# Refining an antibody Fv against a BON domain-containing protein

The starting design was an antibody Fv modelled against a BON domain-containing protein from Salinibacterium hongtaonis, possibly just one domain of it.

Target sequence: MIDRGVERDSIVTSPLFEIVIKGTLSDPVAALLEGFRVTEVASGWTHLVGPIPDQARLQGILSVFSYLNIELVSVNPVTHP

Starting design: VH: EVQLQQSGAELVKPGASVKLSCTASGFTNIFYFMHWVKQRPEQGLEWIGRIFLPDGDTKYDPKFQGKATITADTSSNTAYLQLSSLTSEDTAVYYCARSPLMAYWGQGTTLTVSS VL: DIVLTQSQKFMSTSVGDRVSVTCKASQNIGDKLAWYQQKPGQSPKALIYSADWRISGVPDRFTGSGSGTDFTLTISNVQSEDLAEYFCQQNYSTPWTFGGGTKLEIK

Folding the sequences together gives this model.
Amino acid sequence: MIDRGVERDSIVTSPLFEIVIKGTLSDPVAALLEGFRVTEVASGWTHLVGPIPDQARLQGILSVFSYLNIELVSVNPVTHP
Amino acid sequence: EVQLQQSGAELVKPGASVKLSCTASGFTNIFYFMHWVKQRPEQGLEWIGRIFLPDGDTKYDPKFQGKATITADTSSNTAYLQLSSLTSEDTAVYYCARSPLMAYWGQGTTLTVSS
Amino acid sequence: DIVLTQSQKFMSTSVGDRVSVTCKASQNIGDKLAWYQQKPGQSPKALIYSADWRISGVPDRFTGSGSGTDFTLTISNVQSEDLAEYFCQQNYSTPWTFGGGTKLEIK
Repeated sequence: MIDRGVERDSIVTSPLFEIVIKGTLSDPVAALLEGFRVTEVASGWTHLVGPIPDQARLQGILSVFSYLNIELVSVNPVTHP
Repeated sequence: EVQLQQSGAELVKPGASVKLSCTASGFTNIFYFMHWVKQRPEQGLEWIGRIFLPDGDTKYDPKFQGKATITADTSSNTAYLQLSSLTSEDTAVYYCARSPLMAYWGQGTTLTVSS
Repeated sequence: DIVLTQSQKFMSTSVGDRVSVTCKASQNIGDKLAWYQQKPGQSPKALIYSADWRISGVPDRFTGSGSGTDFTLTISNVQSEDLAEYFCQQNYSTPWTFGGGTKLEIK
């Protein structure tokens, strides 16, 4: 059995995040955001939801956005306190 | 922290119109969708439609076309649901719910249509 | 319109039990199915997105499963506060639609 931290976090307590970007989800971005789902699109803005189990994953996603000049509008946890 | 505050209960006569409101707080950006949902006693939930706050882009369930009009005031983070030509079938609790999908729900507004 | 059928309108269980609420879609909707809980006198609360993505703050005894047309919300180790109505909802295509609901009673 391969024991990967992401899979274990996803099973137990992987938190969900909303990501909003300006533009459409391109094939390179979609490949890097495996596990995210487009929830809504309007007027050239794309809203996504998916699990981000740790800070390394978050930093990886942000680095990709920066490298590809994707205009990131927001990244917020989805929680009900 | 995110809160959706809806306007108070309404008692209206058949044939009138009403405008319900929903104000979002706890977020600073305006790039979200506000959805409206109808719930009747002993009936389930019905999605009415939604609006994209920045530009007012809307989608409706076809069965609410002509009955419901969804608008927004971006400067106040407020969405509105206007219901026209009210009948007893419009008596319900109306919820607003905010993206992602319907993660955050308002407290509901009870609308009663009675003569 | 995509019809979601929750065949059990009422279910009765006891604290500590495991219960499963089912939802069947009239067409393949992939994993675009959410679950909501509505306690008496309260607004709905989102529990699960994308069939099995539990929202932060939702107890881990709530699990979602399924894809395509058949979906299940499972509540293990049921607690008295789980007394509520449970709805499935699809976001595959507009209009978004809800299941008819399943009322869970705790003996």

Residues are numbered sequentially along each chain, not by an antibody convention. Nothing was measured in a laboratory: every structure and outcome was a computed prediction.

The Fv lay mainly across the target's strands. Heavy-chain F31, F33 and F52 covered a patch that included target A42, W45 and H47, while heavy-chain P100 rested against target E18, V49 and V78. Light-chain W53 spread over the surface around target L16 and R37, and light-chain I55 and S56 reached the target's C-terminal loop.

## 1. Heavy-chain F52W

The candidate bearing heavy-chain F52W was predicted to bind worse than the running best, at this point the starting design. In CDR-H2, phenylalanine had rested against target A42, S43 and W45. With tryptophan, the Fv could not be placed reliably, perhaps because the double ring was too bulky for this site.

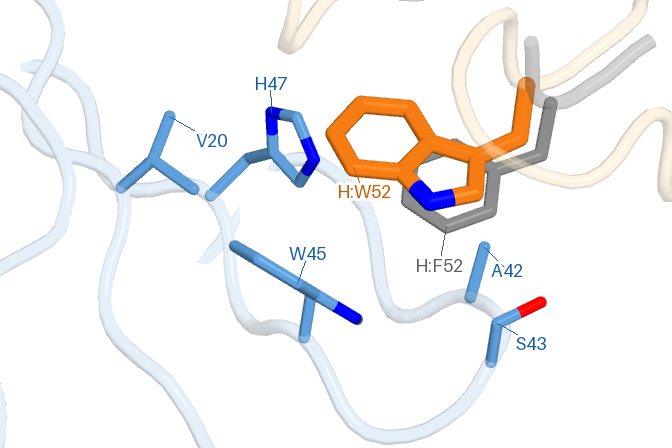
Heavy-chain F52W beside target A42, S43, W45 and H47, with the old side chain gray, the new one orange and target residues blue. Throughout, dashed lines are the polar contacts of just the one model drawn; the text goes by what most predictions agree on, which may be fewer bonds.

## 2. Heavy-chain F52L

Applied to the running best, heavy-chain F52L was predicted to disfavor binding. Leucine is hydrophobic but lacks the flat face that phenylalanine offered to target A42, S43 and W45. No dependable complex emerged, so a need for that shape could only be inferred.

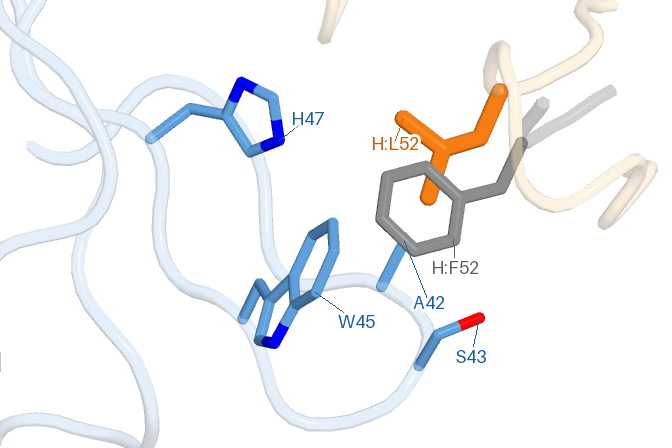
Heavy-chain F52L beside target A42, S43, W45 and H47.

## 3. Heavy-chain Y32H/light-chain Y49E

Relative to the running best, heavy-chain Y32H/light-chain Y49E made the predicted interaction weaker. The CDR-H1 tyrosine had grazed target H47, and the light-chain framework tyrosine had brushed target L16, V49 and V78. A charge near those hydrophobic residues may have been costly, but the candidate's position was uncertain, and neither replacement was tested alone.

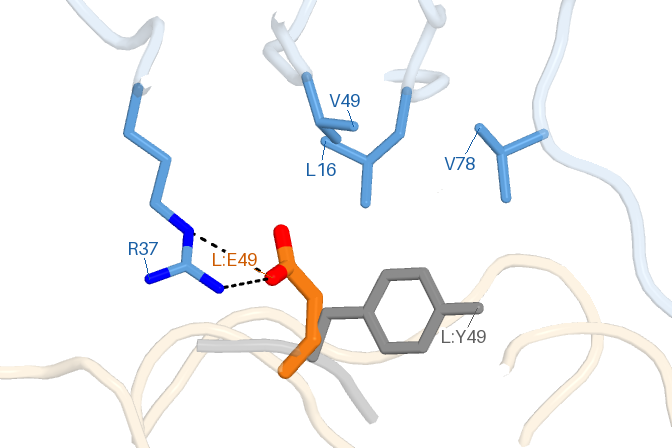
Light-chain Y49E with target L16, R37, V49 and V78.

## 4. Heavy-chain S99T

The Fv bearing heavy-chain S99T was expected to hold the target less well than the running best. This CDR-H3 serine had made only marginal contact with target E18, E40 and H47. Threonine's extra methyl group might have crowded the loop, but without a trustworthy arrangement the cause remained unclear.

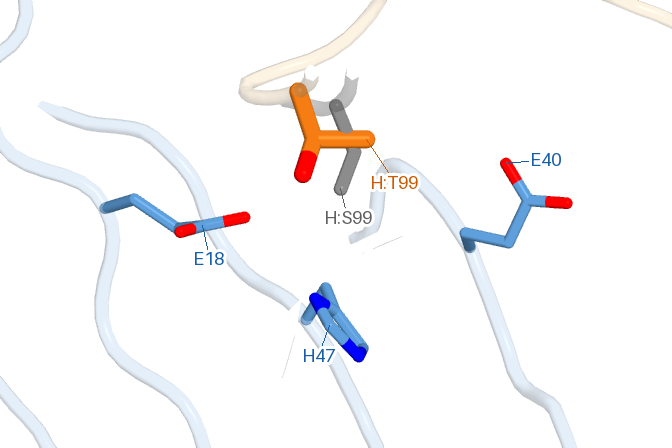
Heavy-chain S99T near target E18, E40 and H47.

## 5. Heavy-chain F52Y

Applied to the running best, heavy-chain F52Y was predicted to favor binding greatly. Tyrosine preserved the ring's contacts with target A42, S43 and W45, and added both packing and a hydrogen bond with target H47. The likely advantage was a hydroxyl that could pair with histidine, carried on a ring that already fitted.

Elsewhere, hydrogen bonds formed from heavy-chain Y104 to the target T79 backbone and from light-chain K45 to target H80, while light-chain I55 lost its packing against target V78. This candidate became the running best.

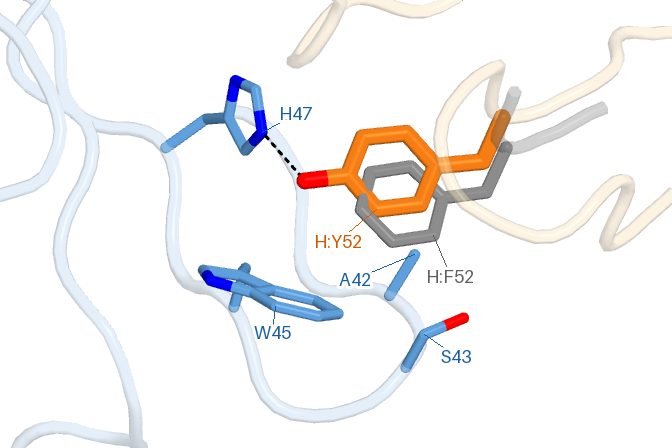
Heavy-chain F52Y beside target A42, S43, W45 and H47.

## 6. Heavy-chain F31N/light-chain W53F

Relative to the running best, heavy-chain F31N/light-chain W53F made the computed interaction stronger. In CDR-H1, phenylalanine had leaned on target W45 and V73, whereas asparagine only skimmed that area. Nearby, heavy-chain N29 gained a hydrogen bond to target E18 and contact with target N76, and heavy-chain H35 bonded to target E40. In CDR-L2, the smaller ring covered just target L16, G50 and P51.

The new polar contacts may have outweighed the losses, which included heavy-chain Y52 against target W45 and the bond from light-chain K45 to target H80. Neither replacement could be credited separately, and both were carried forward.

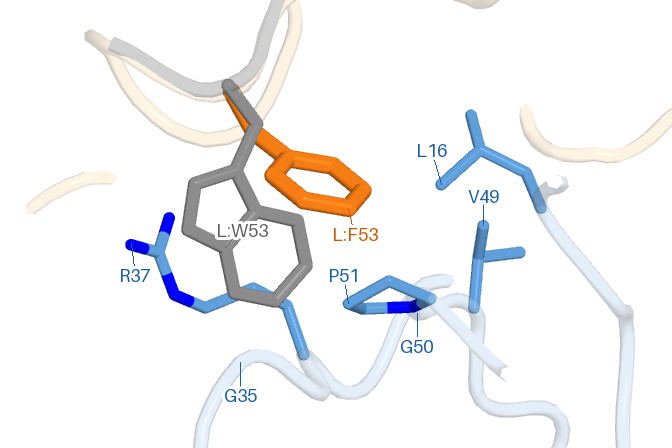
Light-chain W53F near target L16, R37, G50 and P51, with the old binder superimposed on the new pose.

## 7. Heavy-chain D55Q/light-chain S56T

The candidate bearing heavy-chain D55Q/light-chain S56T was predicted to bind about as well as the running best. In CDR-H2, glutamine touched target S43 without the hydrogen bond that aspartate had made. In CDR-L2, serine's backbone bond to target H80 gave way to a bond from threonine to the target L16 backbone. Heavy-chain N29 also lost its bond to target E18. Gains and losses may have balanced, and the pair was not retained.

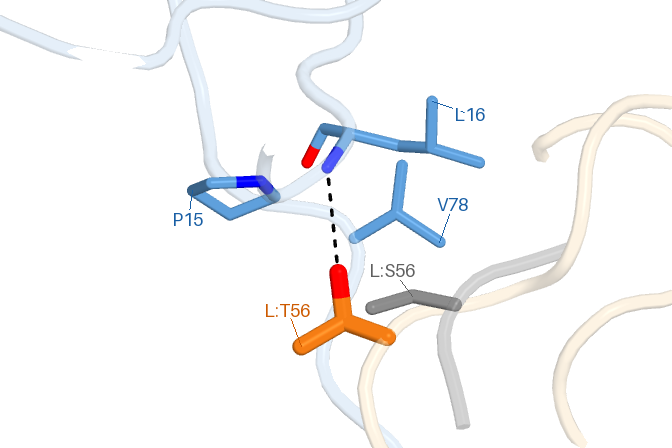
Light-chain S56T with target P15, L16 and V78.

## 8. Light-chain S50Y

Introduced into the running best, light-chain S50Y was computed to disfavor binding. This CDR-L2 serine had touched target R37 and hydrogen-bonded to it through its own backbone. Tyrosine lay against target R37 and V49 but lacked that bond. The bonds from light-chain K32 to the target V38 backbone and from heavy-chain H35 to target E40 also disappeared, suggesting that the large ring disturbed a close polar fit.

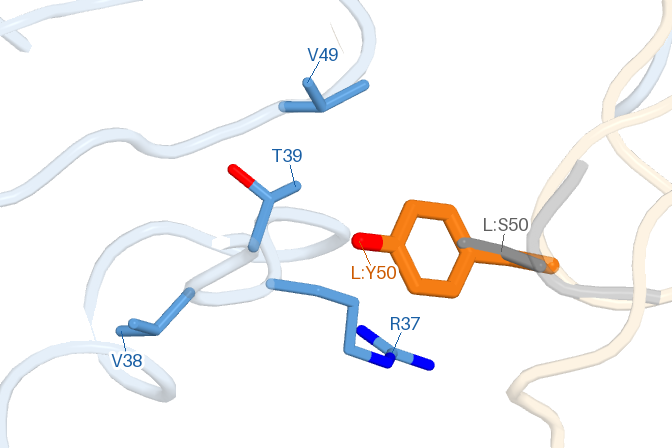
Light-chain S50Y near target R37, V38, T39 and V49, with the old binder superimposed on the new pose.

## 9. Heavy-chain Y52F/light-chain D31Y

Relative to the running best, heavy-chain Y52F/light-chain D31Y made the modelled interaction far weaker. Phenylalanine still occupied the CDR-H2 site but could not hydrogen-bond to target H47. In CDR-L1, tyrosine settled against target R37, which aspartate had by then only grazed. Given candidate 5, the missing hydroxyl was the likelier cause, although the light-chain replacement could have contributed.

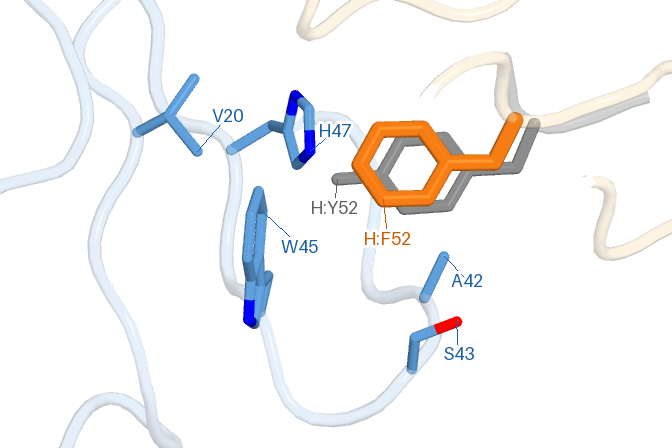
Heavy-chain Y52F beside target A42, S43, W45 and H47.

## 10. Heavy-chain A103L

The Fv bearing heavy-chain A103L was predicted to hold the target better than the running best. Alanine in CDR-H3 had scarcely reached target P81, whereas the longer leucine nestled against it, plausibly supplying a nonpolar partner for the proline ring. Heavy-chain N31 also gained a hydrogen bond to target S74, and heavy-chain Y52 regained target W45, although light-chain F53 lost its packing against target P51. The replacement joined the running best.

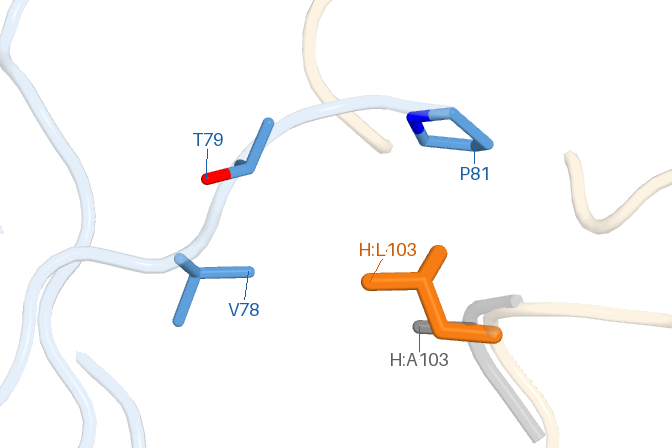
Heavy-chain A103L with target V78, T79 and P81.

## 11. Heavy-chain P100A

Applied to the running best, heavy-chain P100A was predicted to disfavor binding severely. Proline had sat against target V49 and V78, while alanine merely brushed target T39. The Fv shifted, bringing heavy-chain Y32 onto target V20, W45 and H47 and breaking the hydrogen bonds from heavy-chain N29 and N31 to target E18, N76 and S74. Proline probably both filled a hydrophobic site and held CDR-H3 in shape.

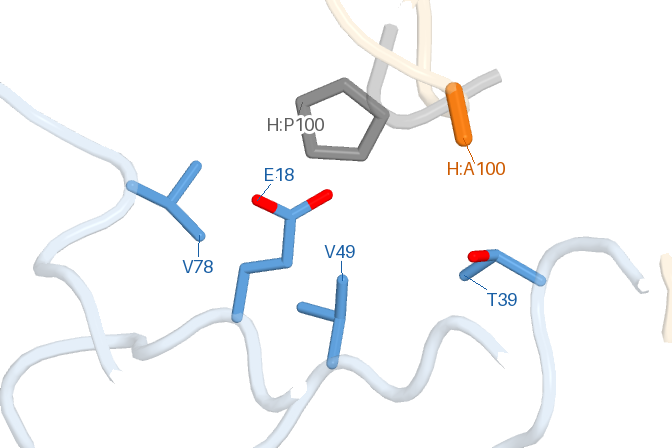
Heavy-chain P100A with target E18, T39, V49 and V78.

## 12. Heavy-chain Y104R

Compared with the running best, heavy-chain Y104R made the predicted interaction weaker. Arginine kept this CDR-H3 position's contacts with target T79 and P81, including the bond to the T79 backbone, and added a bond to that threonine's side chain. These local contacts did not explain the decline. It may have reflected losses elsewhere, as heavy-chain V2 left target T79 and heavy-chain N29 lost its bonds to target E18 and N76.

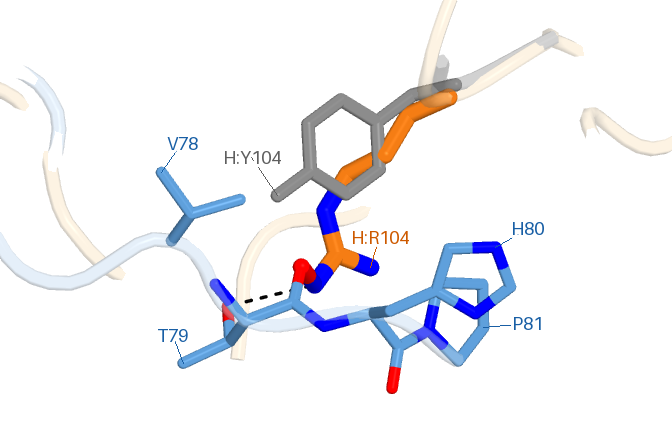
Heavy-chain Y104R beside target V78, T79, H80 and P81.

## 13. Light-chain Y49E/F53M

The candidate bearing light-chain Y49E/F53M was expected to bind far worse than the running best. The framework tyrosine had lightly touched target R37, and the CDR-L2 phenylalanine had rested on target L16. With both rings gone, no reliable binding arrangement was found. Candidate 3 had also contained light-chain Y49E, which cast suspicion on the glutamate without isolating its effect.

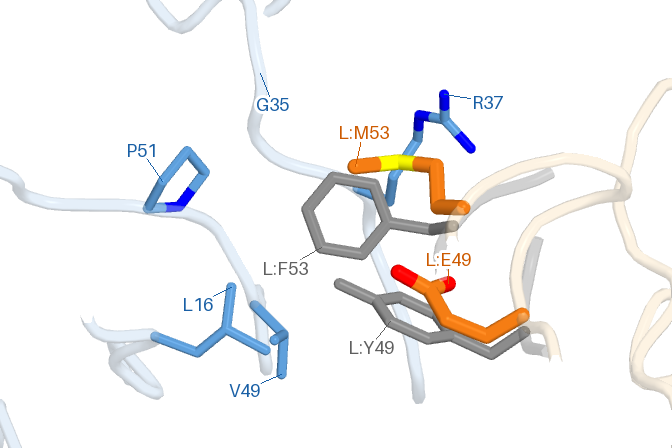
Light-chain Y49E/F53M near target L16, R37, V49 and P51, with the variant superimposed on the earlier design's pose.

## 14. Light-chain D31L

Applied to the running best, light-chain D31L was predicted to be roughly neutral for binding. Aspartate had formed a salt bridge with target R37 in the starting design, but by now it had no consistent partner, and leucine found none either. That probably explained the tolerance, although heavy-chain L101 lost its packing against target E40. Aspartate was retained.

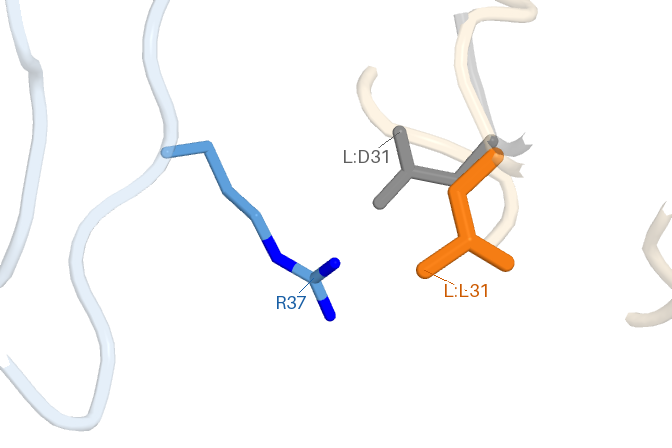
Light-chain D31L with target R37.

## 15. Heavy-chain Y52I

Relative to the running best, heavy-chain Y52I made the computed interaction far weaker. Tyrosine had spanned target A42, S43, W45 and H47, bonding to the histidine, whereas isoleucine only grazed the first two. Heavy-chain N31 moved against target W45 and light-chain N91 bonded to the target T39 backbone, but the CDR-H1 bonds to target E18, N76 and S74 vanished. A short, branched side chain apparently could not stand in for the ring and its hydroxyl.

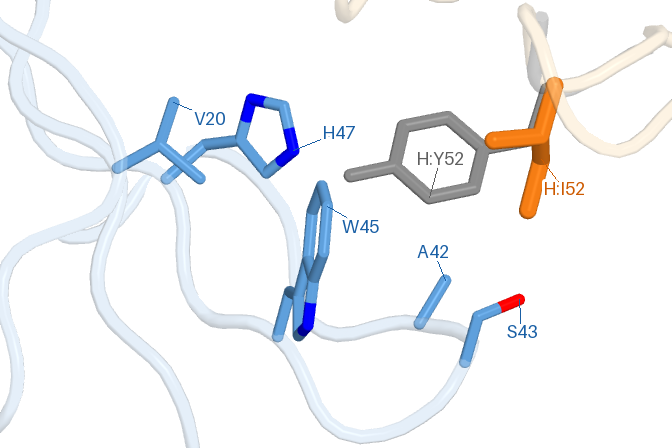
Heavy-chain Y52I beside target A42, S43, W45 and H47.

## The final design and what the target wants

The best design overall was candidate 10, carrying heavy-chain F31N/F52Y/A103L and light-chain W53F. It was predicted to bind far better than the start, and its interface was modelled with confidence.

Final design: VH: EVQLQQSGAELVKPGASVKLSCTASGFTNINYFMHWVKQRPEQGLEWIGRIYLPDGDTKYDPKFQGKATITADTSSNTAYLQLSSLTSEDTAVYYCARSPLMLYWGQGTTLTVSS VL: DIVLTQSQKFMSTSVGDRVSVTCKASQNIGDKLAWYQQKPGQSPKALIYSADFRISGVPDRFTGSGSGTDFTLTISNVQSEDLAEYFCQQNYSTPWTFGGGTKLEIK

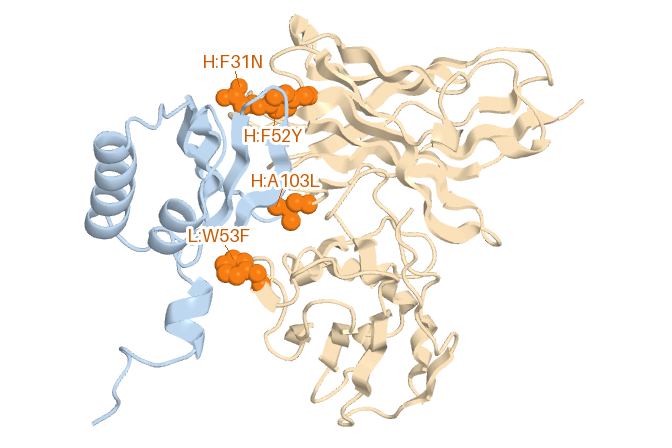
The final complex, with the target pale blue, the binder pale orange and side chains that differ from the start as orange spheres.

The predictions most clearly favored tyrosine at heavy-chain 52, with its ring against target A42, S43 and W45 and a hydrogen bond to target H47. In CDR-H3, they favored proline at 100 against target V49 and V78, leucine at 103 against target P81, and tyrosine at 104 beside target T79. Asparagine at heavy-chain 31 and phenylalanine at light-chain 53 were favored as a pair, ultimately meeting target S74 and L16, respectively. Small serines were preferred to the alternatives tried at heavy-chain 99 and light-chain 50.

The predictions argued against tryptophan or aliphatic residues at heavy-chain 52, alanine at heavy-chain 100, arginine at heavy-chain 104 and, less certainly, glutamate at light-chain 49. Extra local contact was not always enough: the favored designs combined close packing with hydrogen bonds spread across the target's strands.